# A minibinder against an oomycete GST C-terminal domain

The binder covers a mostly helical surface of a GST C-terminal domain-containing protein from Oomycota. This surface has a nonpolar patch, a neighboring cluster of basic side chains, and an edge formed by strands. No assay stands behind what follows: all structures and effects on binding are model predictions.

Target sequence: MSVSLDQSADAEFLRFVGRFCGVNLGSAATGRLRVRLGKSTELYEASTIAKYLARFADREHELLGQSPFERAQVAMWIDFARGIQRCPPSASSSHWQVLETSLQQKTYLAANRVTLADAALFWTLHAAVRGFTPAQRDQFSNLVRWFDQVQHTVGVRGFRNVDVIDLQHKPIAFTA

Starting binder, 63 residues: MPKKSDDEYKFLQEFEDFLAKSFLKFLKIRKKSGDKDEGETFEEAFEKFLEEELEKFLKKYRR

Backbone model:
């Protein structure tokens, strides 16, 4: 595998996914965003490369789904994450509501463990969740709970461009 | 780690697109049907749905 990364948003997403998968991609820009897989196969699209990183790390079943149900959900959520990245800002709250509803009775998006679905959506949403008001944290409480769970996961915790947000420190008046 | 050919990556892309679209289709069907999940989990219902869809998808590759 030969990897070339630039300084684009997609390259930063892939550096994050690389760390999540346990694949070291480095932090320096080394050329145009591309992954070469031998003599003639080159990958350019970020979601395709992200899934390949999970396969390269030998974690395909863990991170991309083991059952057909898990695999379908992981694939769908990755597409959803990419769609958010291209949506106008006016559609952001409708996307948060989709996640809020889906997470009502789930710890993670696609399986009973963390997958690439969670990593992709976590990266996509970290700036928005960081900016949530207390009212938004209450309105999207399942999303916030999920985000908090994911940000403490090995491979996610401590990535330098995504500082851990203190979502567990609530006003003490609510603990009685 | 085994390397994949261009044809294998094309199949993977089509299969993953099929999976994503199948899940979205299932959600639309489930939303119209309402909460009729007594005795069968959401996951069990989807897997049955997907098995039917998968047979159609795989027929494209059994030429």
């Amino acid at each position: 595998m030969s990897v070339s990364l630039d300084q684009s948003a997609d390259a930063e997403f892939l550096r994050f996914v690389g760390r999540f998968c346990g694949v070291n991609l480095g932090s320096a820009a080394t050329g145009r965003l591309r992954v070469r897989l031998g003599k003639s196969t080159e990958l350019y699209e970020a979601s395709t490369i992200a899934k390949y990183l999970a396969r390269f790390a030998d974690r395909e079943h863990e991170l991309l789904g083991q059952s057909p149900f898990e695999r379908a959900q992981v694939a769908m959520w990755i597409d959803f994450a990419r769609g958010i990245q291209r949506c106008p800002p006016s559609a952001s709250s409708s996307h948060w509501q989709v996640l809020e509803t889906s997470l009502q009775q789930k710890t993670y998006l696609a399986a009973n463990r963390v997958t690439l679905a969670d990593a992709a959506l976590f990266w996509t949403l970290h700036a928005a969740v960081r900016g949530f008001t207390p009212a938004q944290r209450d309105q999207f409480s399942n999303l916030v709970r999920w985000f908090d769970q994911v940000q403490h996961t090995v491979g996610v915790r401590g990535f330098r461009n995504v500082d851990v947000i203190d979502l567990q420190h609530k006003p003490i008046a609510f603990t009685a | 780690m085994p390397k994949k050919s261009d044809d294998e990556y094309k199949f993977l892309q089509e299969f993953e697109d099929f999976l994503a679209k199948s899940f979205l289709k299932f959600l639309k069907i489930r939303k119209k049907s309402g909460d009729k999940d007594e005795g069968e989990t959401f996951e069990e219902a989807f897997e049955k749905f997907l098995e039917e869809e998968l047979e159609k998808f795989l027929k494209k590759y059994r030429r």

The binder's first helix runs from the target's strand edge (Leu37, Thr41), past the basic cluster (Lys51, Arg55, Arg71), to the nonpolar patch (Phe69, Ala72, Ala75, Met76). Its second helix meets the target around Phe69. Every mutation is in the binder, and each trial is compared with the current lead, the best design so far.

## Side chains along the two helices

Trial 1 changes lysine 3 to methionine and leucine 19 to arginine, and the model suggests looser binding. Lys3, in the N-terminal loop, has no lasting contact, whereas Leu19 in the first helix rests against the target's Arg71 and Ala72. The variant cannot be placed reliably. Repulsion from Arg71 or a poorer fit may contribute, but the mutations are not separated.

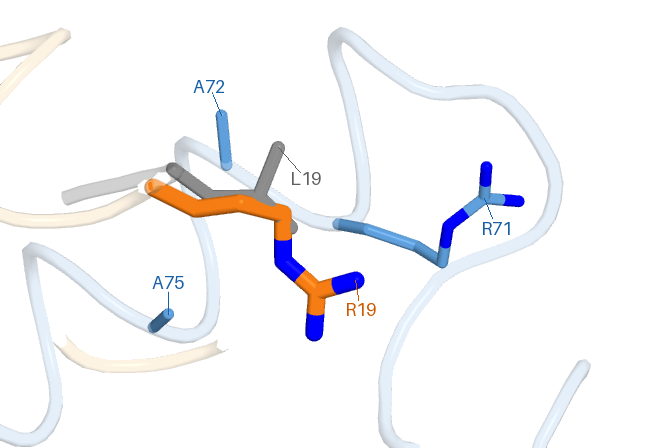
Leucine 19 to arginine near Arg71, Ala72 and Ala75, with the old side chain gray, the new one orange and target residues blue. Each close-up shows one of several predicted models, with close polar atoms joined by dashes; a bond that most other predictions lack is treated as absent in the text.

Trial 2, tyrosine 9 to phenylalanine with glutamate 43 to aspartate, is judged worse in predicted binding. Tyr9 in the first helix lies against the target's Leu37, Thr41 and Tyr52, and Glu43 in the second against its Phe69. One loses a hydroxyl and the other a methylene. Either loss could matter, and no dependable complex emerges to distinguish them.

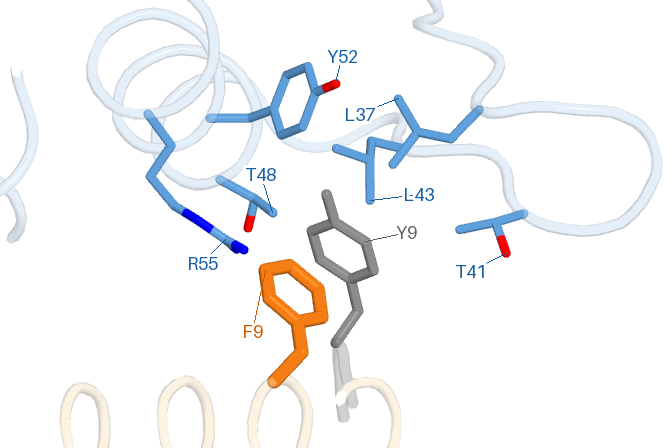
Tyrosine 9 to phenylalanine among the target's Leu37, Thr41, Leu43, Thr48, Tyr52 and Arg55.

Trial 3 combines aspartate 6 to glutamine with glutamate 43 to asparagine, a pair predicted to lower affinity. Asp6, early in the first helix, touches and hydrogen-bonds to the target's Thr41. Both mutations remove a negative charge and alter reach, but the variant's position is too uncertain to show which matters.

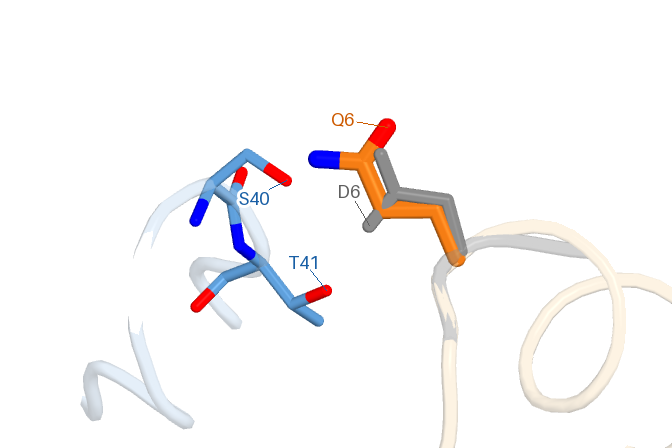
Aspartate 6 to glutamine, laid onto the earlier pose, beside the target's Ser40 and Thr41.

In trial 4, lysine 3 to glutamine with phenylalanine 46 to isoleucine is a step backward in modeled binding. Phe46 in the second helix contacts the target's Phe69 and Ala72, and the variant finds no clear placement. Since Lys3 has no steady partner, losing the broad aromatic ring is the likelier cause, though this is an inference.

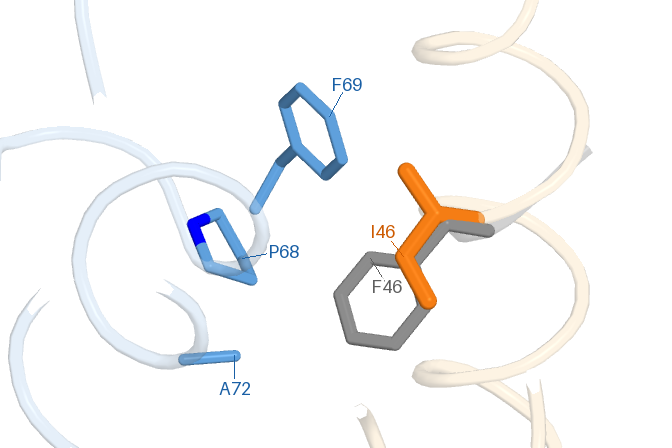
Phenylalanine 46 to isoleucine, laid onto the earlier pose, near the target's Pro68, Phe69 and Ala72.

## Charged positions and the N-terminal loop

Trial 5 changes glutamate 47 to lysine, and the model suggests weaker binding. Glu47 in the second helix only grazes the target's Ser67 and Phe69, yet the variant has no reliable placement. Such light contacts do not explain the result.

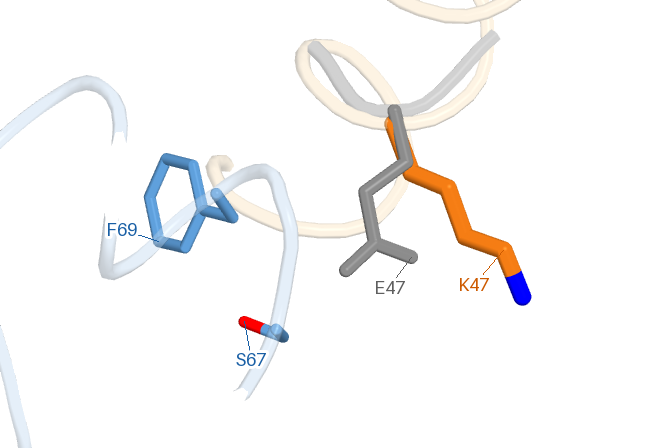
Glutamate 47 to lysine, laid onto the earlier pose, near the target's Ser67 and Phe69.

Trial 6, aspartate 6 to leucine with glutamate 16 to arginine, is predicted to bind worse. Glu16, midway along the first helix, forms salt bridges with the target's Lys51 and Arg55, so arginine would put positive charge against positive charge. Leucine also cannot keep Asp6's side-chain hydrogen bond to the target's Thr41. The model settles on no arrangement, and either mutation may contribute.

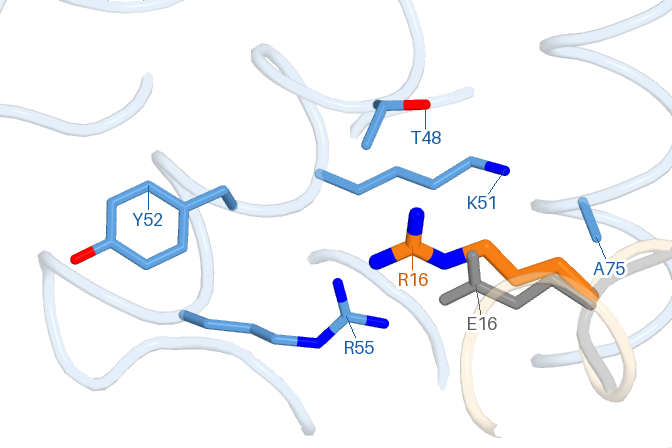
Glutamate 16 to arginine, laid onto the earlier pose, with the target's Thr48, Lys51, Tyr52, Arg55 and Ala75.

Trial 7 pairs aspartate 6 to asparagine with glutamate 43 to isoleucine and is computed to lower affinity. Asparagine can still hydrogen-bond, while isoleucine puts a branched nonpolar group where a flexible acid meets the target's Phe69. The variant's placement is uncertain. Every replacement of Glu43 so far accompanies a loss, but always alongside another mutation.

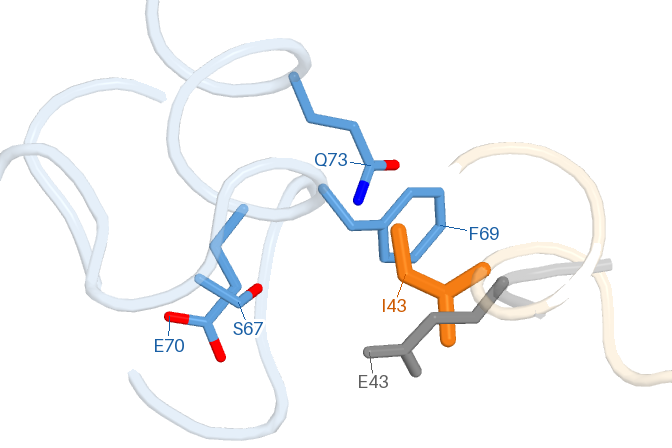
Glutamate 43 to isoleucine, laid onto the earlier pose, near the target's Ser67, Phe69, Glu70 and Gln73.

In trial 8, glutamate 16 to leucine alone sets predicted binding back. Leucine cannot form salt bridges with the target's Lys51 and Arg55, and no trustworthy complex results. Since neutralizing the position is enough to hurt, the basic cluster probably needs an acidic partner.

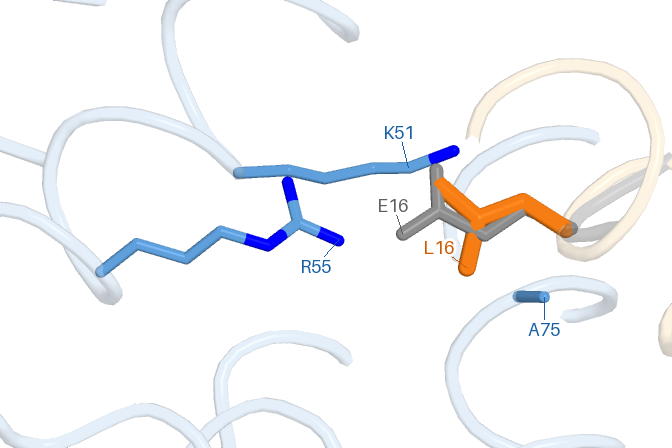
Glutamate 16 to leucine, laid onto the earlier pose, facing the target's Lys51, Arg55 and Ala75.

Trial 9 changes lysine 4 to asparagine, and the model suggests essentially unchanged binding. Neither side chain at this loop position holds a steady contact, although the binder's Glu16 stops packing against the target's Lys51. The starting design remains the current lead.

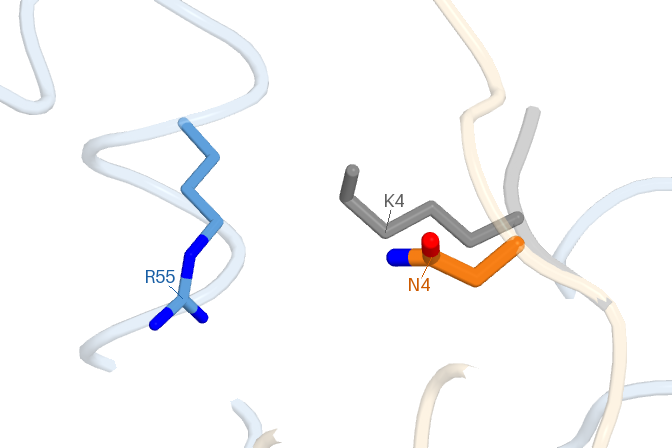
Lysine 4 to asparagine, shown with the target's Arg55.

## The nonpolar patch and the rim of the site

Trial 10, phenylalanine 23 to tyrosine, is judged better in predicted binding. Phe23 in the first helix lies against the target's Phe69, Gln73 and Met76. Tyrosine keeps those contacts and adds the target's Ala72. The ring probably preserves the nonpolar fit while its hydroxyl suits the polar Gln73. This variant becomes the current lead.

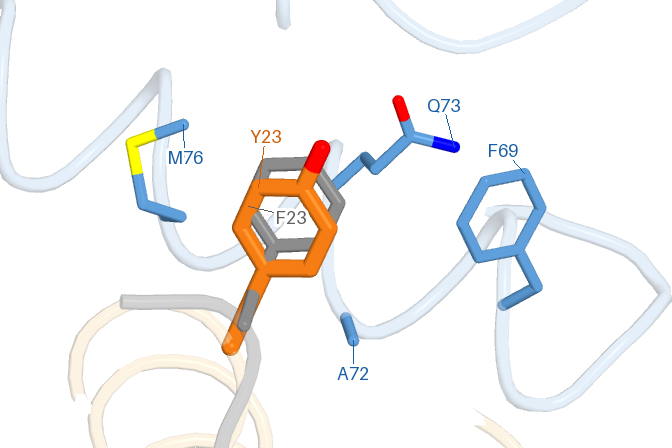
Phenylalanine 23 to tyrosine among the target's Phe69, Ala72, Gln73 and Met76.

Trial 11 combines lysine 4 to tryptophan with aspartate 6 to asparagine and is predicted to preserve affinity. Trp4 gains a backbone hydrogen bond to the target's Thr41. Asp6, which in the current lead bonds to the target's Ser40 and Thr41, gives way to an asparagine bonding to the backbone of Ser40 and Glu42. This looks like an even trade, and neither mutation is kept.

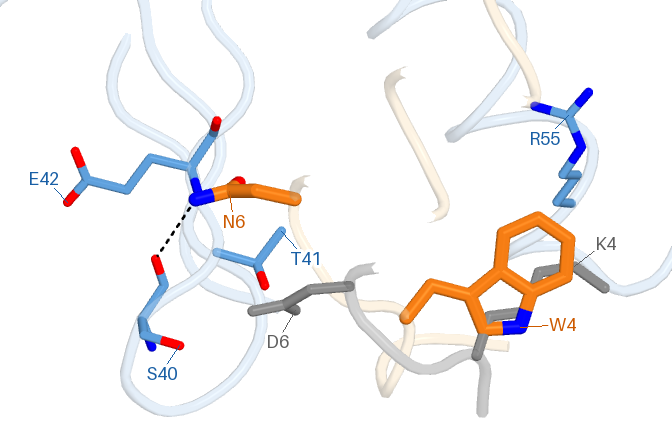
Lysine 4 to tryptophan and aspartate 6 to asparagine, with the target's Ser40, Thr41, Glu42 and Arg55.

In trial 12, leucine 19 to isoleucine is a large step backward in modeled binding. Leu19's fit against the target's Arg71 and Ala72 gives way to an unresolved placement. These side chains are isomers, so shape is the likely issue: isoleucine branches next to the backbone and also favors helices less. A need for leucine's shape would fit trial 1 too.

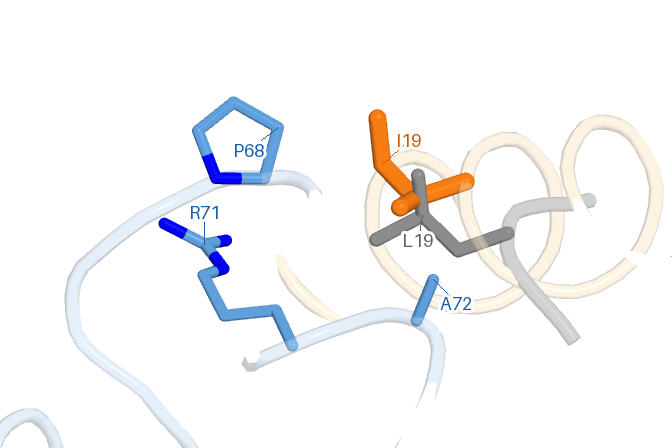
Leucine 19 to isoleucine near the target's Pro68, Arg71 and Ala72.

Trial 13 changes leucine 24 to valine and glutamate 47 to lysine, and the model suggests much looser binding. Leu24 in the first helix touches the target's Met76, which the shorter valine may fail to reach, while Glu47 just brushes the target's Phe69. The variant cannot be positioned with confidence. Lys47 was already unfavorable alone, so valine's share is unknown.

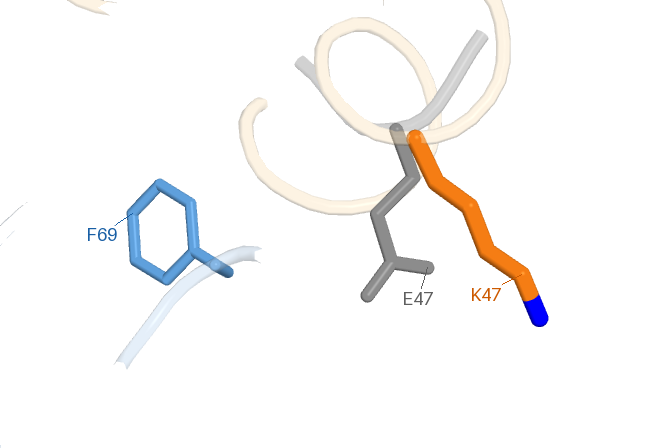
Glutamate 47 to lysine beside the target's Phe69.

## The basic cluster and the strand edge

Trial 14, proline 2 to serine with glutamate 16 to aspartate, is judged about equivalent in predicted binding. Loop position 2 has no stable contact either way. In the current lead, Glu16 bridges to the target's Lys51, Arg55 and Arg71. The shorter aspartate loses Lys51 but keeps both arginines, so retaining the charge appears sufficient. The pair is not carried forward.

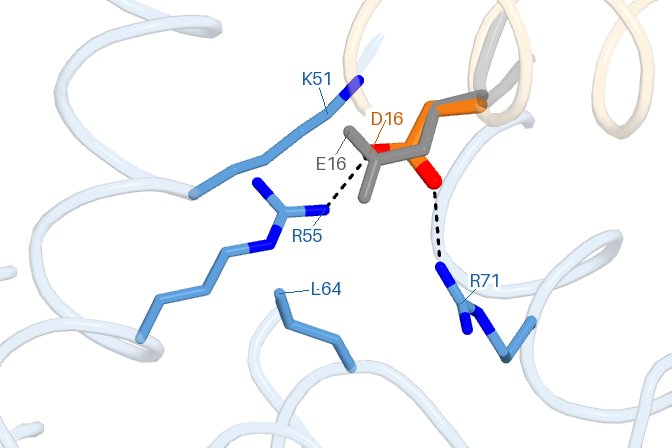
Glutamate 16 to aspartate with the target's Lys51, Arg55, Leu64 and Arg71.

Trial 15 pairs glutamate 16 to aspartate with phenylalanine 42 to leucine and is predicted to enhance affinity. Asp16 here keeps salt bridges to the target's Lys51, Arg55 and Arg71. In the second helix, Leu42 contacts the target's Phe69 as phenylalanine did. The binder's Glu43 gains a hydrogen bond to the target's Ser67, while its Tyr9 loses contact with the target's Leu43. The smaller Leu42 may let the helix settle differently, but it is never tested alone. Both mutations enter the current lead.

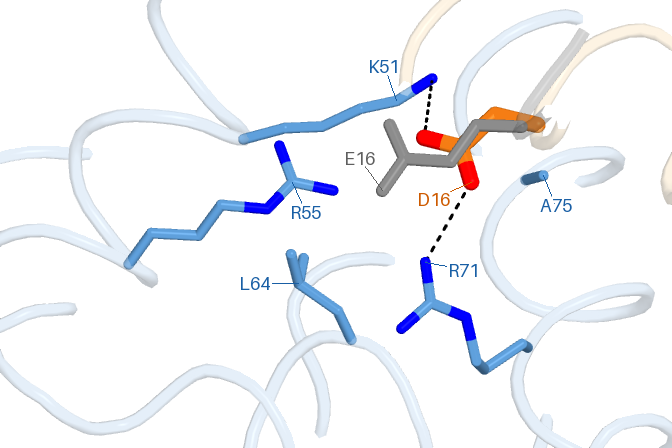
Glutamate 16 to aspartate with the target's Lys51, Arg55, Leu64, Arg71 and Ala75.

In trial 16, aspartate 6 to proline with glutamate 47 to arginine is neither a gain nor a loss in modeled binding. Proline, often tolerated at a helix start, still touches the target's Thr41 but gives up the hydrogen bond. Arg47 loses glutamate's faint contacts with the target's Ser67, Pro68 and Phe69. Elsewhere, the binder's Lys4 gains a salt bridge to the target's Glu60, and its Tyr9 meets the target's Arg55. Positive charge alone thus seems a poor explanation for the Lys47 results. Neither mutation is kept.

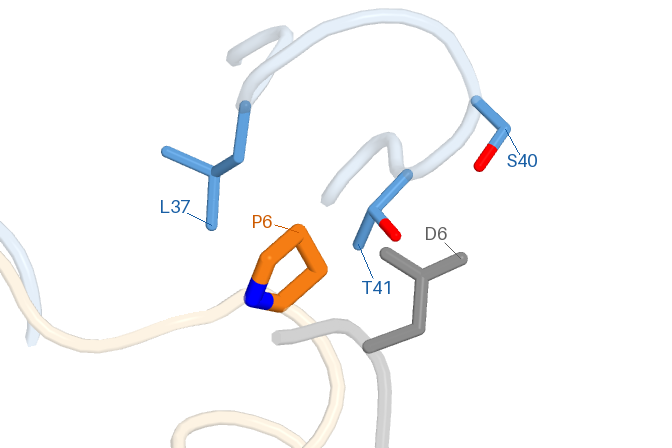
Aspartate 6 to proline near the target's Leu37, Ser40 and Thr41.

Trial 17 changes aspartate 6 to proline and lysine 10 to leucine, and the model suggests tighter binding. Pro6 trades the hydrogen bond for packing against the target's Leu37 and Thr41. In the first helix, Lys10 has no steady contact, whereas Leu10 reaches the target's Thr41. The new Lys4 and Tyr9 contacts of trial 16 return, and the binder's Gln13 hydrogen-bonds to the target's Thr48. Nonpolar cover of the strand edge plausibly helps, although neither mutation is isolated. Both are kept.

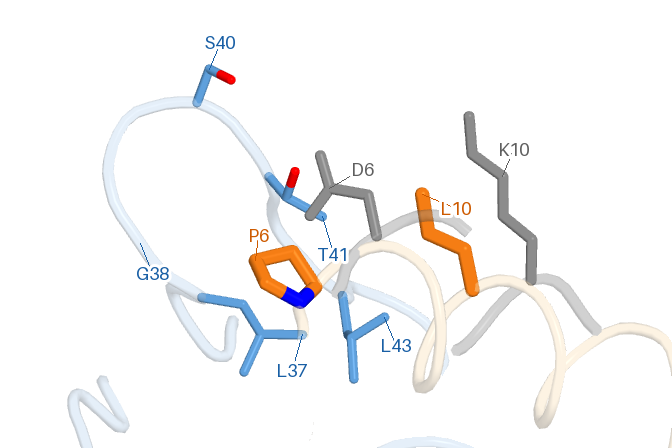
Aspartate 6 to proline and lysine 10 to leucine, with the target's Leu37, Gly38, Ser40, Thr41 and Leu43.

## The interface as a whole

The best design is that of trial 17, carrying Pro6, Leu10, Asp16, Tyr23 and Leu42. It is predicted to bind far better than the start, with a confidently modeled interface.

Final binder: MPKKSPDEYLFLQEFDDFLAKSYLKFLKIRKKSGDKDEGETLEEAFEKFLEEELEKFLKKYRR

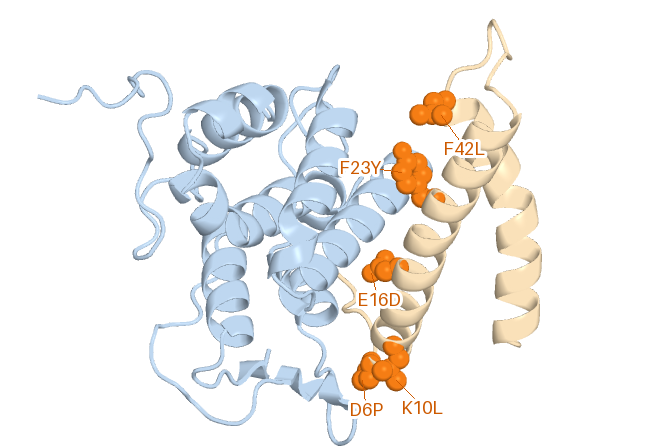
The final complex, with the target pale blue, the binder pale orange and side chains that differ from the start as orange spheres.

At the target's nonpolar patch, the predictions favor a binder with leucine at 19 and tyrosine at 23, which in the final model also hydrogen-bonds to the target's Gln73. Binder Ala20, Leu24, Leu42 and Phe46 complete this cover, with Glu43 bonding to the target's Ser67. The basic cluster calls for an acid at binder position 16, either aspartate or glutamate. At the strand edge, the favored arrangement is binder Pro6 and Leu10 together, beside Tyr9.

The predictions argue against leucine at 16, isoleucine at 19 and lysine at 47, each unfavorable alone. With less certainty, because the evidence comes from paired mutations, they also discourage arginine at 16 or 19, replacing Tyr9 or Glu43, and shrinking Leu24 or Phe46.